Substitutions in a nanobody against a YciI family protein

The target is a YciI family protein from Devosia sp.: MKFMLMLYADEKAGAAISPEDMAGFMGQLMAYQETLQKAGAFVSTAGLLPTTTAKTISNADGNLQVHDGPYADTREQFGGYFMIEAPDINEAIRLAALCPAASWGKIEIRTFA

The starting nanobody, numbered sequentially along its chain: EVQLVESGGGLVQTGDSLRLSCAASGSIADYLWPAWFRQAPGKQRELVARVNIDGSTNYADFAKVRFTISRDTAKQTVYLQMSSLRPEDTAVYYCAVGLLFFLYWGQGTQVTVSS

Predicted starting complex, target first:
Amino acid sequence: MKFMLMLYADEKAGAAISPEDMAGFMGQLMAYQETLQKAGAFVSTAGLLPTTTAKTISNADGNLQVHDGPYADTREQFGGYFMIEAPDINEAIRLAALCPAASWGKIEIRTFA
Amino acid sequence: EVQLVESGGGLVQTGDSLRLSCAASGSIADYLWPAWFRQAPGKQRELVARVNIDGSTNYADFAKVRFTISRDTAKQTVYLQMSSLRPEDTAVYYCAVGLLFFLYWGQGTQVTVSS
């Protein structure tokens, strides 16, 4: 089964990380990807540009609307993902809990149909 | 994908100044922060300085007085001005740009400070 691990955190809080912690924290995500690869669970990952670059559109009845920013106006922003292969949701939760982003922010786990 | 190319490194004497440059593909204003890191032989890569999304700066303690990070958004370039260089500043210096969960690195430029 495939799952999307959607990584959420506060974009402004990211700017407040101490310099001493920065390299270690970013390196932990690289180590996490290697952990998924060794477990045979890694499918793909990508980071997203900040929500200031986002556009939201709708086109009901040919009436195109375009707004700056993300559709969901949340306290924490969607900033990246891991797509994983796991046998069930319990293993997906276990793999998500290993991700350092779970302590930095939140991970929403979504199952592919 | 962003690409970062550092330049301006070299061999210098204690007390000298250097300016490092980092050319970015795409708009550096689209990133949460550009930064400089360094890695000395046998040590872990460490933050030197960054520019936050609000334009403020953060410096490592060893860099606060002697180093200045800046950016030129028109040229898509990030700079590290280094002054009063010491032998312990000898390292490979890496340009980086931050996203919420990811960090992209350049190839690095060597700085060597002789006594």

All structures and binding outcomes here are predictions, with no measurements behind them.

Variant 1. The predicted effect of Y31F/L100I on affinity is detrimental. In the parent sequence, Y31 in CDR1 rests against target L49, and L100 in CDR3 meets target A9, E11 and G79. The substitutions only remove a hydroxyl and move a branch point, yet the variant has no reliable pose, and neither can be blamed alone.

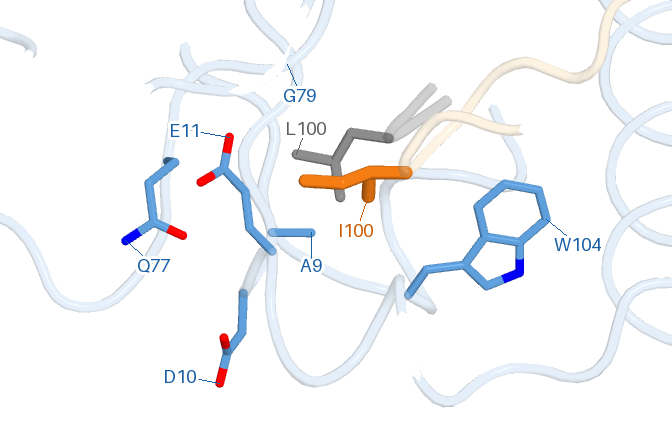
L100I near target A9, E11 and G79, with the old side chain gray, the new one orange and target residues blue. Throughout, dashed lines are the polar contacts of just the one model drawn; a bond that most other predictions lack is treated as absent in the text.

Variant 2. With R50V/F101Y in place, the binder is expected to bind worse. R50 in CDR2 hydrogen-bonds to the target backbone at A15 and I17, which a valine side chain cannot do. F101 in CDR3 sits among target L7, Y8, A9, G79, A101 and W104, a largely nonpolar pocket that may resist a hydroxyl. Both explanations are inferences, since the new pose is uncertain.

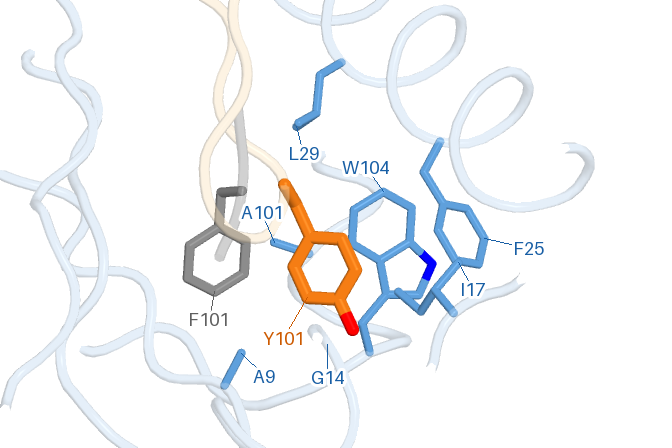
F101Y among target A9, L29, A101 and W104.

Variant 3. Following Y31I/F101L, the modelled complex is far less stable. Aliphatic side chains replace the rings that lie on target L49 and in the pocket by target W104. No dependable pose emerges, but leucine may fill that pocket less completely than phenylalanine.

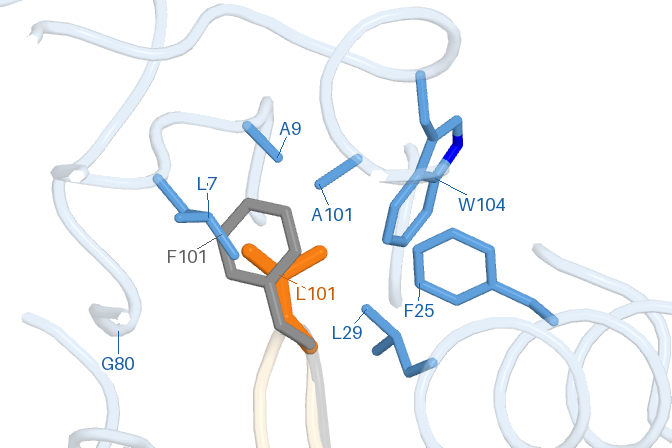
F101L among target L7, A9, L29 and W104.

Variant 4. N52I/N58L/Y59M/L99V takes predicted binding down relative to the parent sequence. In CDR2, N52 and N58 only graze target A15 and P19, and Y59 has no lasting contact. L99 in CDR3 lies along target G47, L48 and L49, so shortening it may cost packing, although the unresolved pose cannot confirm this.

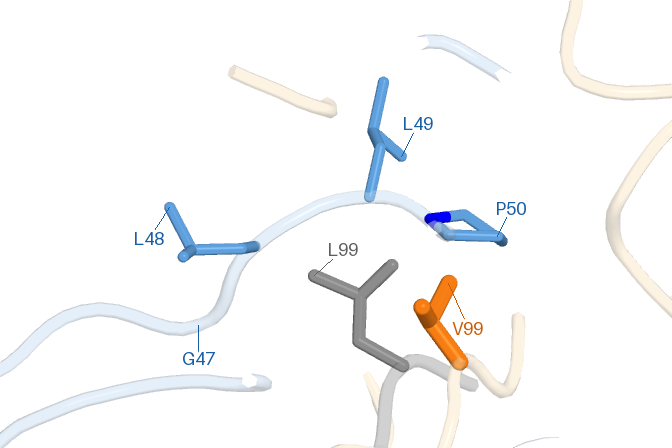
L99V beside target G47, L48 and L49.

Variant 5. The expected effect of L100R on affinity is strongly detrimental. The leucine that meets target A9, E11 and G79 becomes a long, charged side chain, and the binder can no longer be placed reliably. The site probably favors compact nonpolar packing, despite the nearby glutamate.

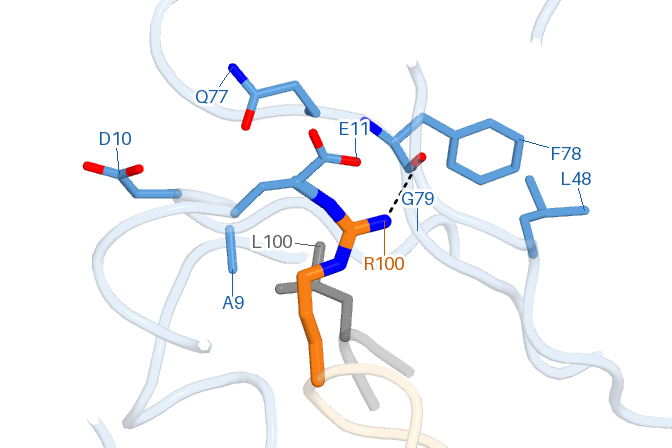
L100R near target A9, D10, E11 and Q77.

Variant 6. With L99S/L100I/F102A/L103A, the binder is predicted to bind worse. Besides the contacts at binder 99 and 100, this alters those of F102 with target A46 and G47, and of L103 with target M26. The new pose is uncertain, and CDR3 may have lost too much nonpolar surface.

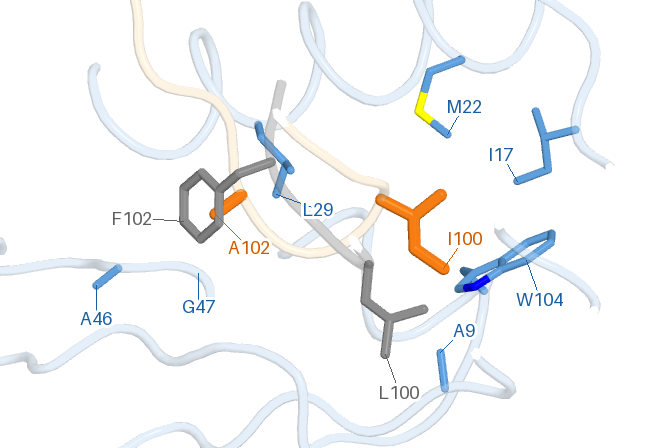
L100I and F102A with target A9, A46 and G47.

Variant 7. Following F102A/L103A, the computed complex is more stable, and this becomes the parent sequence. A102 only brushes target L29 and G47, while A103 still reaches target M26. Binder W33, R50 and W105 gain packing on target I17, M22 and M26 respectively, though L100 leaves target G79. Smaller side chains may let the binder settle better. The comparison also implicates the L99S/L100I pair in variant 6.

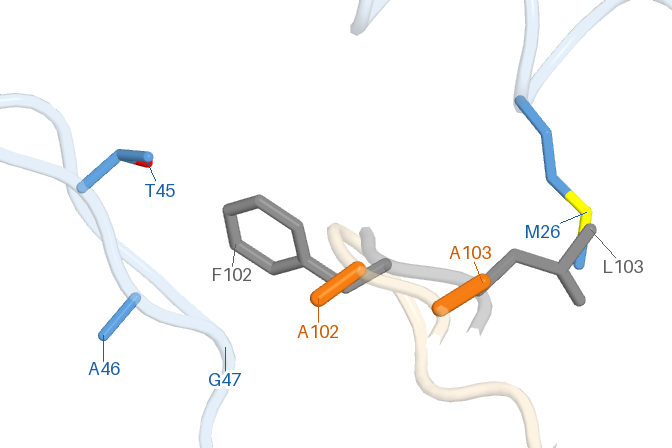
F102A and L103A near target M26, A46 and G47.

Variant 8. L32Y/P34N/L99T/A103E sends predicted binding far up, and all four substitutions carry forward. In CDR1, Y32 keeps leucine's contact with target P50, reaches target A15 and hydrogen-bonds to target E11, while position 34 still has no steady contact. T99 holds target G47 and L48 but not L49, and E103 stays on target M26. Elsewhere, binder F101 gains target L29 and binder Y104 bonds to the target G47 backbone, while some packing on target I17 and M22 goes. These contacts cannot assign the credit.

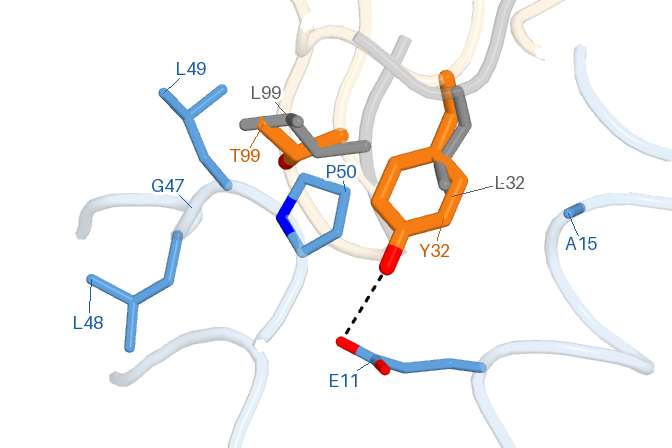
L99T and L32Y with target E11, A15, G47, L48 and P50.

Variant 9. The predicted effect of W33V/R50L/T99Y/Y104L on affinity is strongly detrimental. L50 and L104 cannot make their predecessors' hydrogen bonds to the target backbone at I17 and G47. The pose shifts: position 99 moves from target G47 and L48 to P50, binder D30 leaves target L49 and T53, and Y32 loses its bond to target E11. V33 meets target P19, M22 and M26, where tryptophan only skims M22, but this apparently does not compensate.

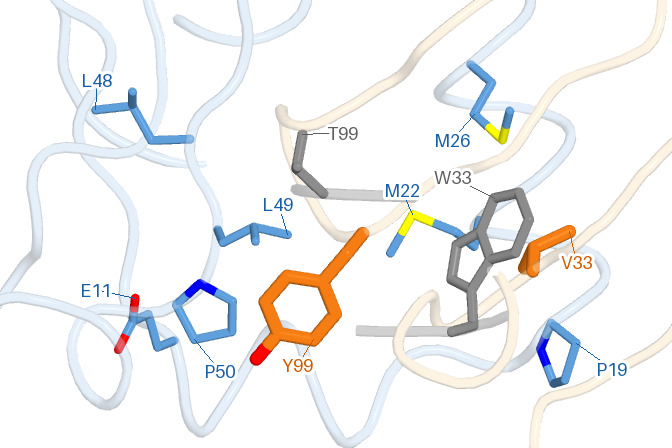
T99Y and W33V with target P19, M22, M26 and P50.

Variant 10. With Y31F/R50Y/I53V/L100V in place, the binder is expected to bind far worse. F31 retains target L49, but Y50 loses the backbone bond to target I17, and V53 gives up faint contacts with target A15 and P50. V100 trades leucine's packing on target E11 and G14 for glancing contacts. The losses at binder 50 and 100 seem the likeliest causes.

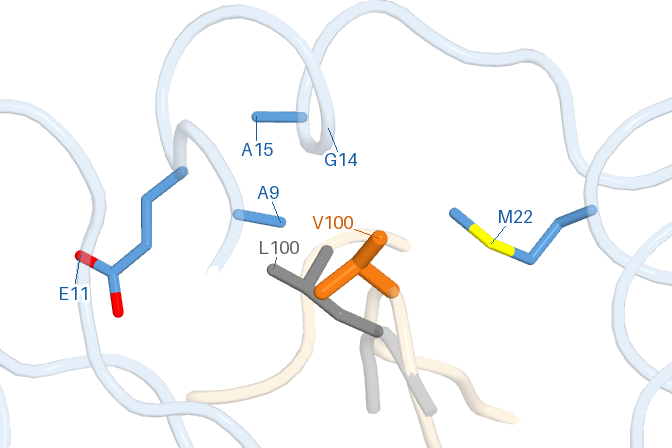
L100V near target A9, E11, G14 and M22.

Variant 11. Following N58E/T99G, the modelled complex is much less stable. E58 touches target P19 as asparagine does, whereas G99 has no side chain to lay on target G47 and L48. Binder Y104 also loses its bond to target G47, suggesting that threonine helps position the loop, though the new charge at 58 may contribute.

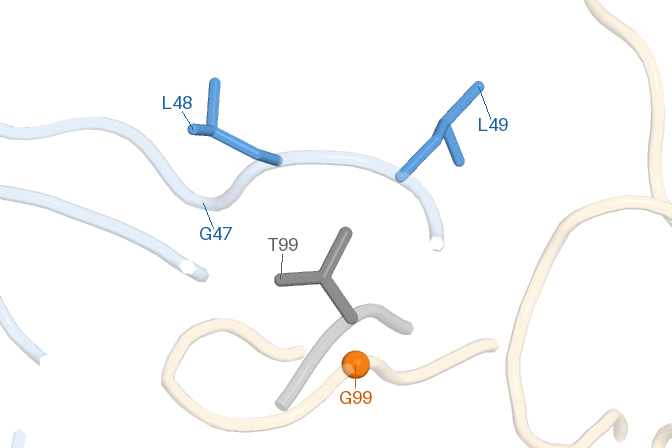
T99G beside target G47, L48 and L49.

Variant 12. N58H/T99S/L100Y/Y104F brings computed binding far down. H58 leaves target P19, S99 makes only light contacts, and Y100 meets target A9 and G14 instead of E11 and G14. F104 lacks the hydroxyl for bonding to target G47, and binder R50 loses its bond to target I17. Several losses probably add up.

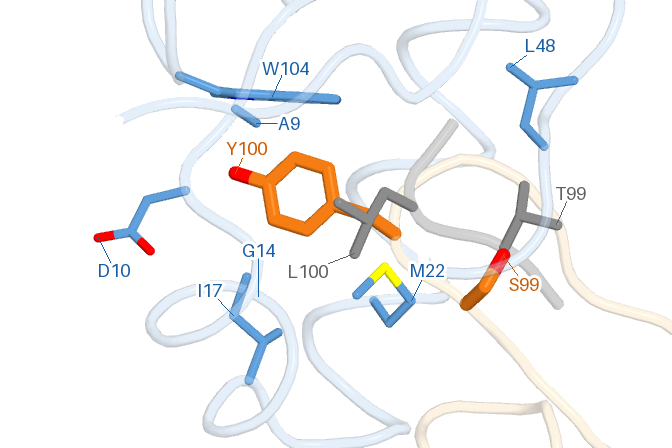
L100Y and T99S with target A9, G14, M22 and L48.

Variant 13. The expected effect of A102I on affinity is detrimental. Isoleucine presses on target A46 and G47, which alanine hardly reaches. However, the pose shifts, binder R50 and N58 lose packing on target P19, and T99 leaves target G47. Bulk here seems to buy local contact at the expense of the overall fit.

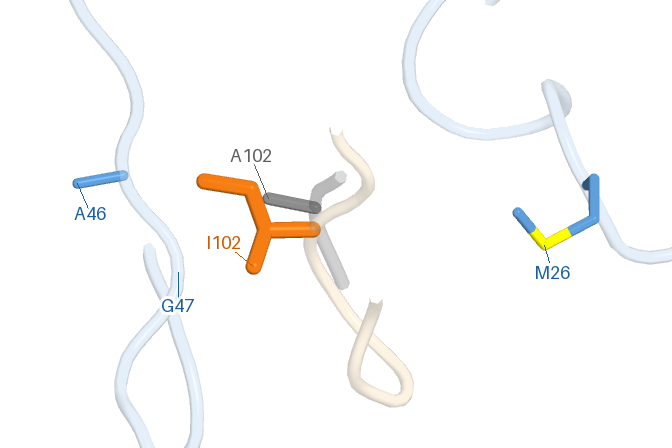
A102I beside target M26, A46 and G47.

Variant 14. With T99I/L100V, the binder is predicted to bind much worse. I99 adds target L49 to threonine's contacts, but V100 only skims the target where leucine rests on its E11 and G14. The bond from binder Y104 to target G47 also disappears. As in variant 10, valine may be too short for position 100.

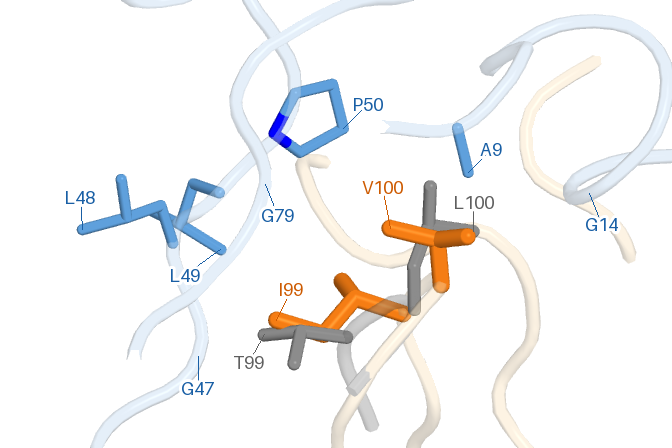
T99I and L100V with target A9, G14, G47, L48 and L49.

Variant 15. Following Y32L, the computed complex is more stable, and this becomes the parent sequence. The restored leucine packs against target E11 and P50, giving up tyrosine's hydrogen bond. The pose shifts, bringing binder W33 onto target M26 and framework F37 onto target M22 and A23, which may outweigh lost packing on target P19 and G47. The improvement in variant 8 therefore does not appear to need Y32.

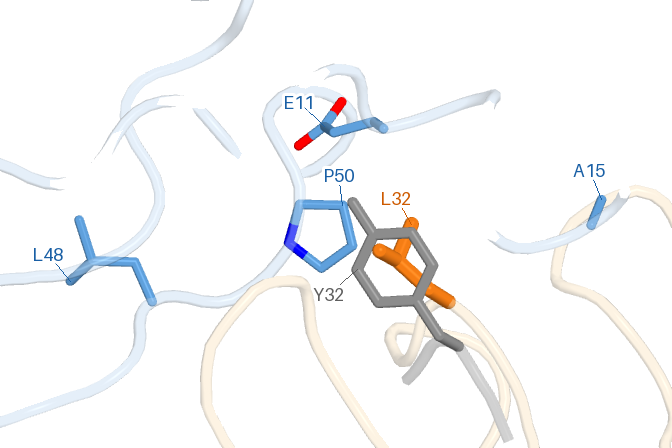
Y32L near target E11, A15 and P50.

Variant 16. L32W/Y59H/L100S/F101T takes predicted binding far below that of the parent sequence. Small polar residues replace L100, now on target A9, E11 and Q77, and the pocket-filling F101. W32 adds bulk where leucine meets target E11 and P50, while Y59 has only a faint contact with target P19 to lose. With no trustworthy pose, lost CDR3 packing is only a plausible cause.

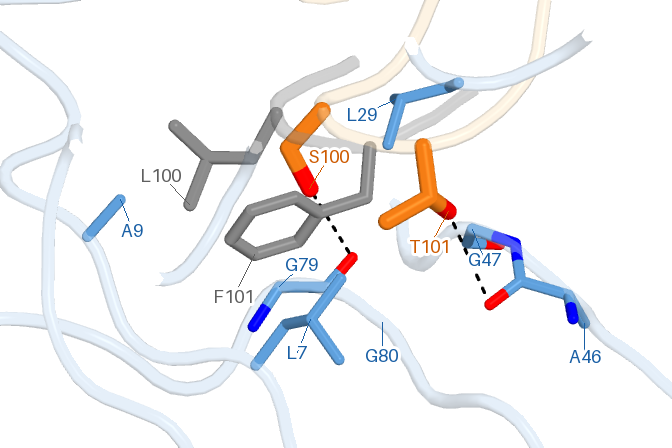
F101T and L100S with target L7, A9, L29 and G79.

Variant 17. The predicted effect of I53N/Y59R/T99K/L100M on affinity is strongly detrimental. Binder I53 lies on target P50 and T99 on target L48 and L49, nonpolar partners that probably suit asparagine and lysine poorly. The pose is unresolved, so the new charge at binder 59 and the more flexible chain at 100 may also matter.

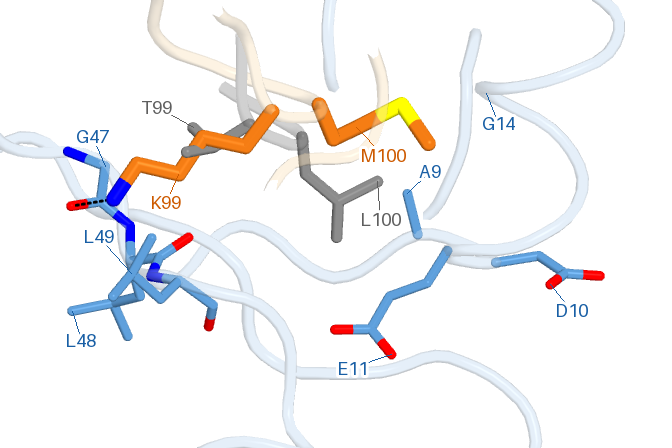
L100M and T99K with target A9, E11, L48 and L49.

Variant 18. With L100K/E103A in place, the binder is expected to bind far worse. K100 keeps target A9 but loses E11 and Q77, again suggesting that positive charge is unwelcome here. A103 stays on target M26 but lacks the hydrogen bond that E103 now makes to the target G27 backbone. Binder W33 and F37 also leave target M26, and F101 leaves target L29.

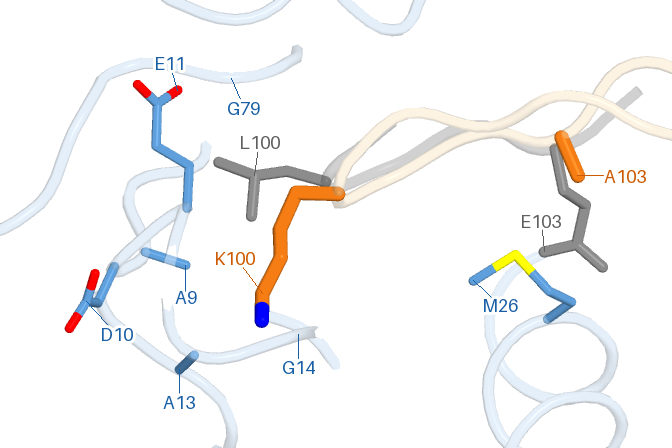
L100K and E103A with target A9, E11 and M26.

Variant 19. Following W33H/T99G/L100M/E103A, the modelled complex is far less stable. H33 gains target A15 and a backbone bond to target G14, but gives up target M26. G99 loses target L48 and L49, M100 loses target Q77, and the bonds from binder 103 to target G27 and binder R50 to target A15 vanish. The new contacts apparently cannot offset such widespread losses.

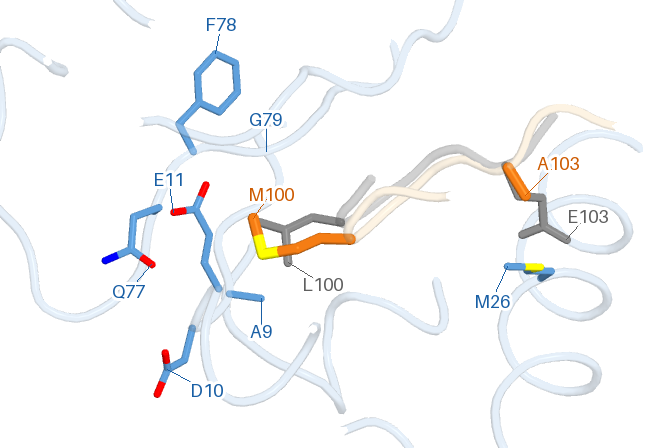
L100M and E103A with target A9, E11, M26 and Q77.

The best design is variant 15, which carries P34N/L99T/F102A/L103E relative to the start, has a confidently modelled interface and is predicted to bind far better: EVQLVESGGGLVQTGDSLRLSCAASGSIADYLWNAWFRQAPGKQRELVARVNIDGSTNYADFAKVRFTISRDTAKQTVYLQMSSLRPEDTAVYYCAVGTLFAEYWGQGTQVTVSS

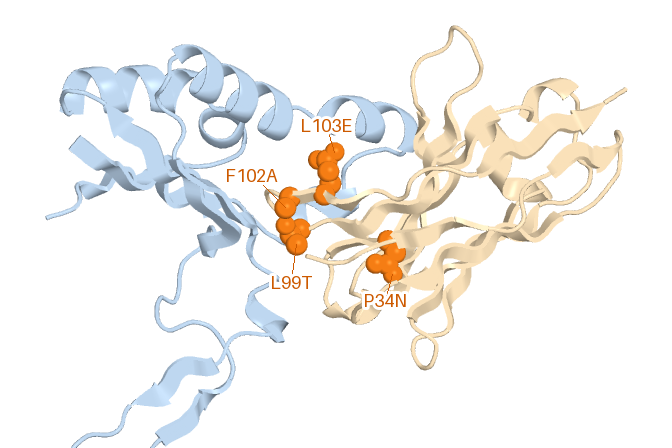
The final complex, with the target pale blue, the binder pale orange and side chains that differ from the start as orange spheres.

The predictions favor a nonpolar CDR3 core: phenylalanine at binder 101, in the pocket around target L7, A9, L29 and W104, and leucine at 100, against target A9, E11 and Q77. Every variant replacing either fares worse, although only L100R is tested alone. Around them, the favored combination is threonine at 99 on target L48 and L49, a small residue at 102, and glutamate at 103 reaching target M26 and the G27 backbone.

Outside CDR3, the models favor arginine at binder 50 for backbone hydrogen bonds to target A15 and I17, and leucine over tyrosine at 32. Binder D30, Y31, L32 and I53 cover the patch around target L49 and P50, while nonpolar W33, F37, L47 and W105 cover the one around target M22 and M26. The predictions argue against positive charge at 100 and bulk at 102 and, less directly, against shrinking 100 or 101, placing glycine at 99, or removing side chains that bond to the target backbone.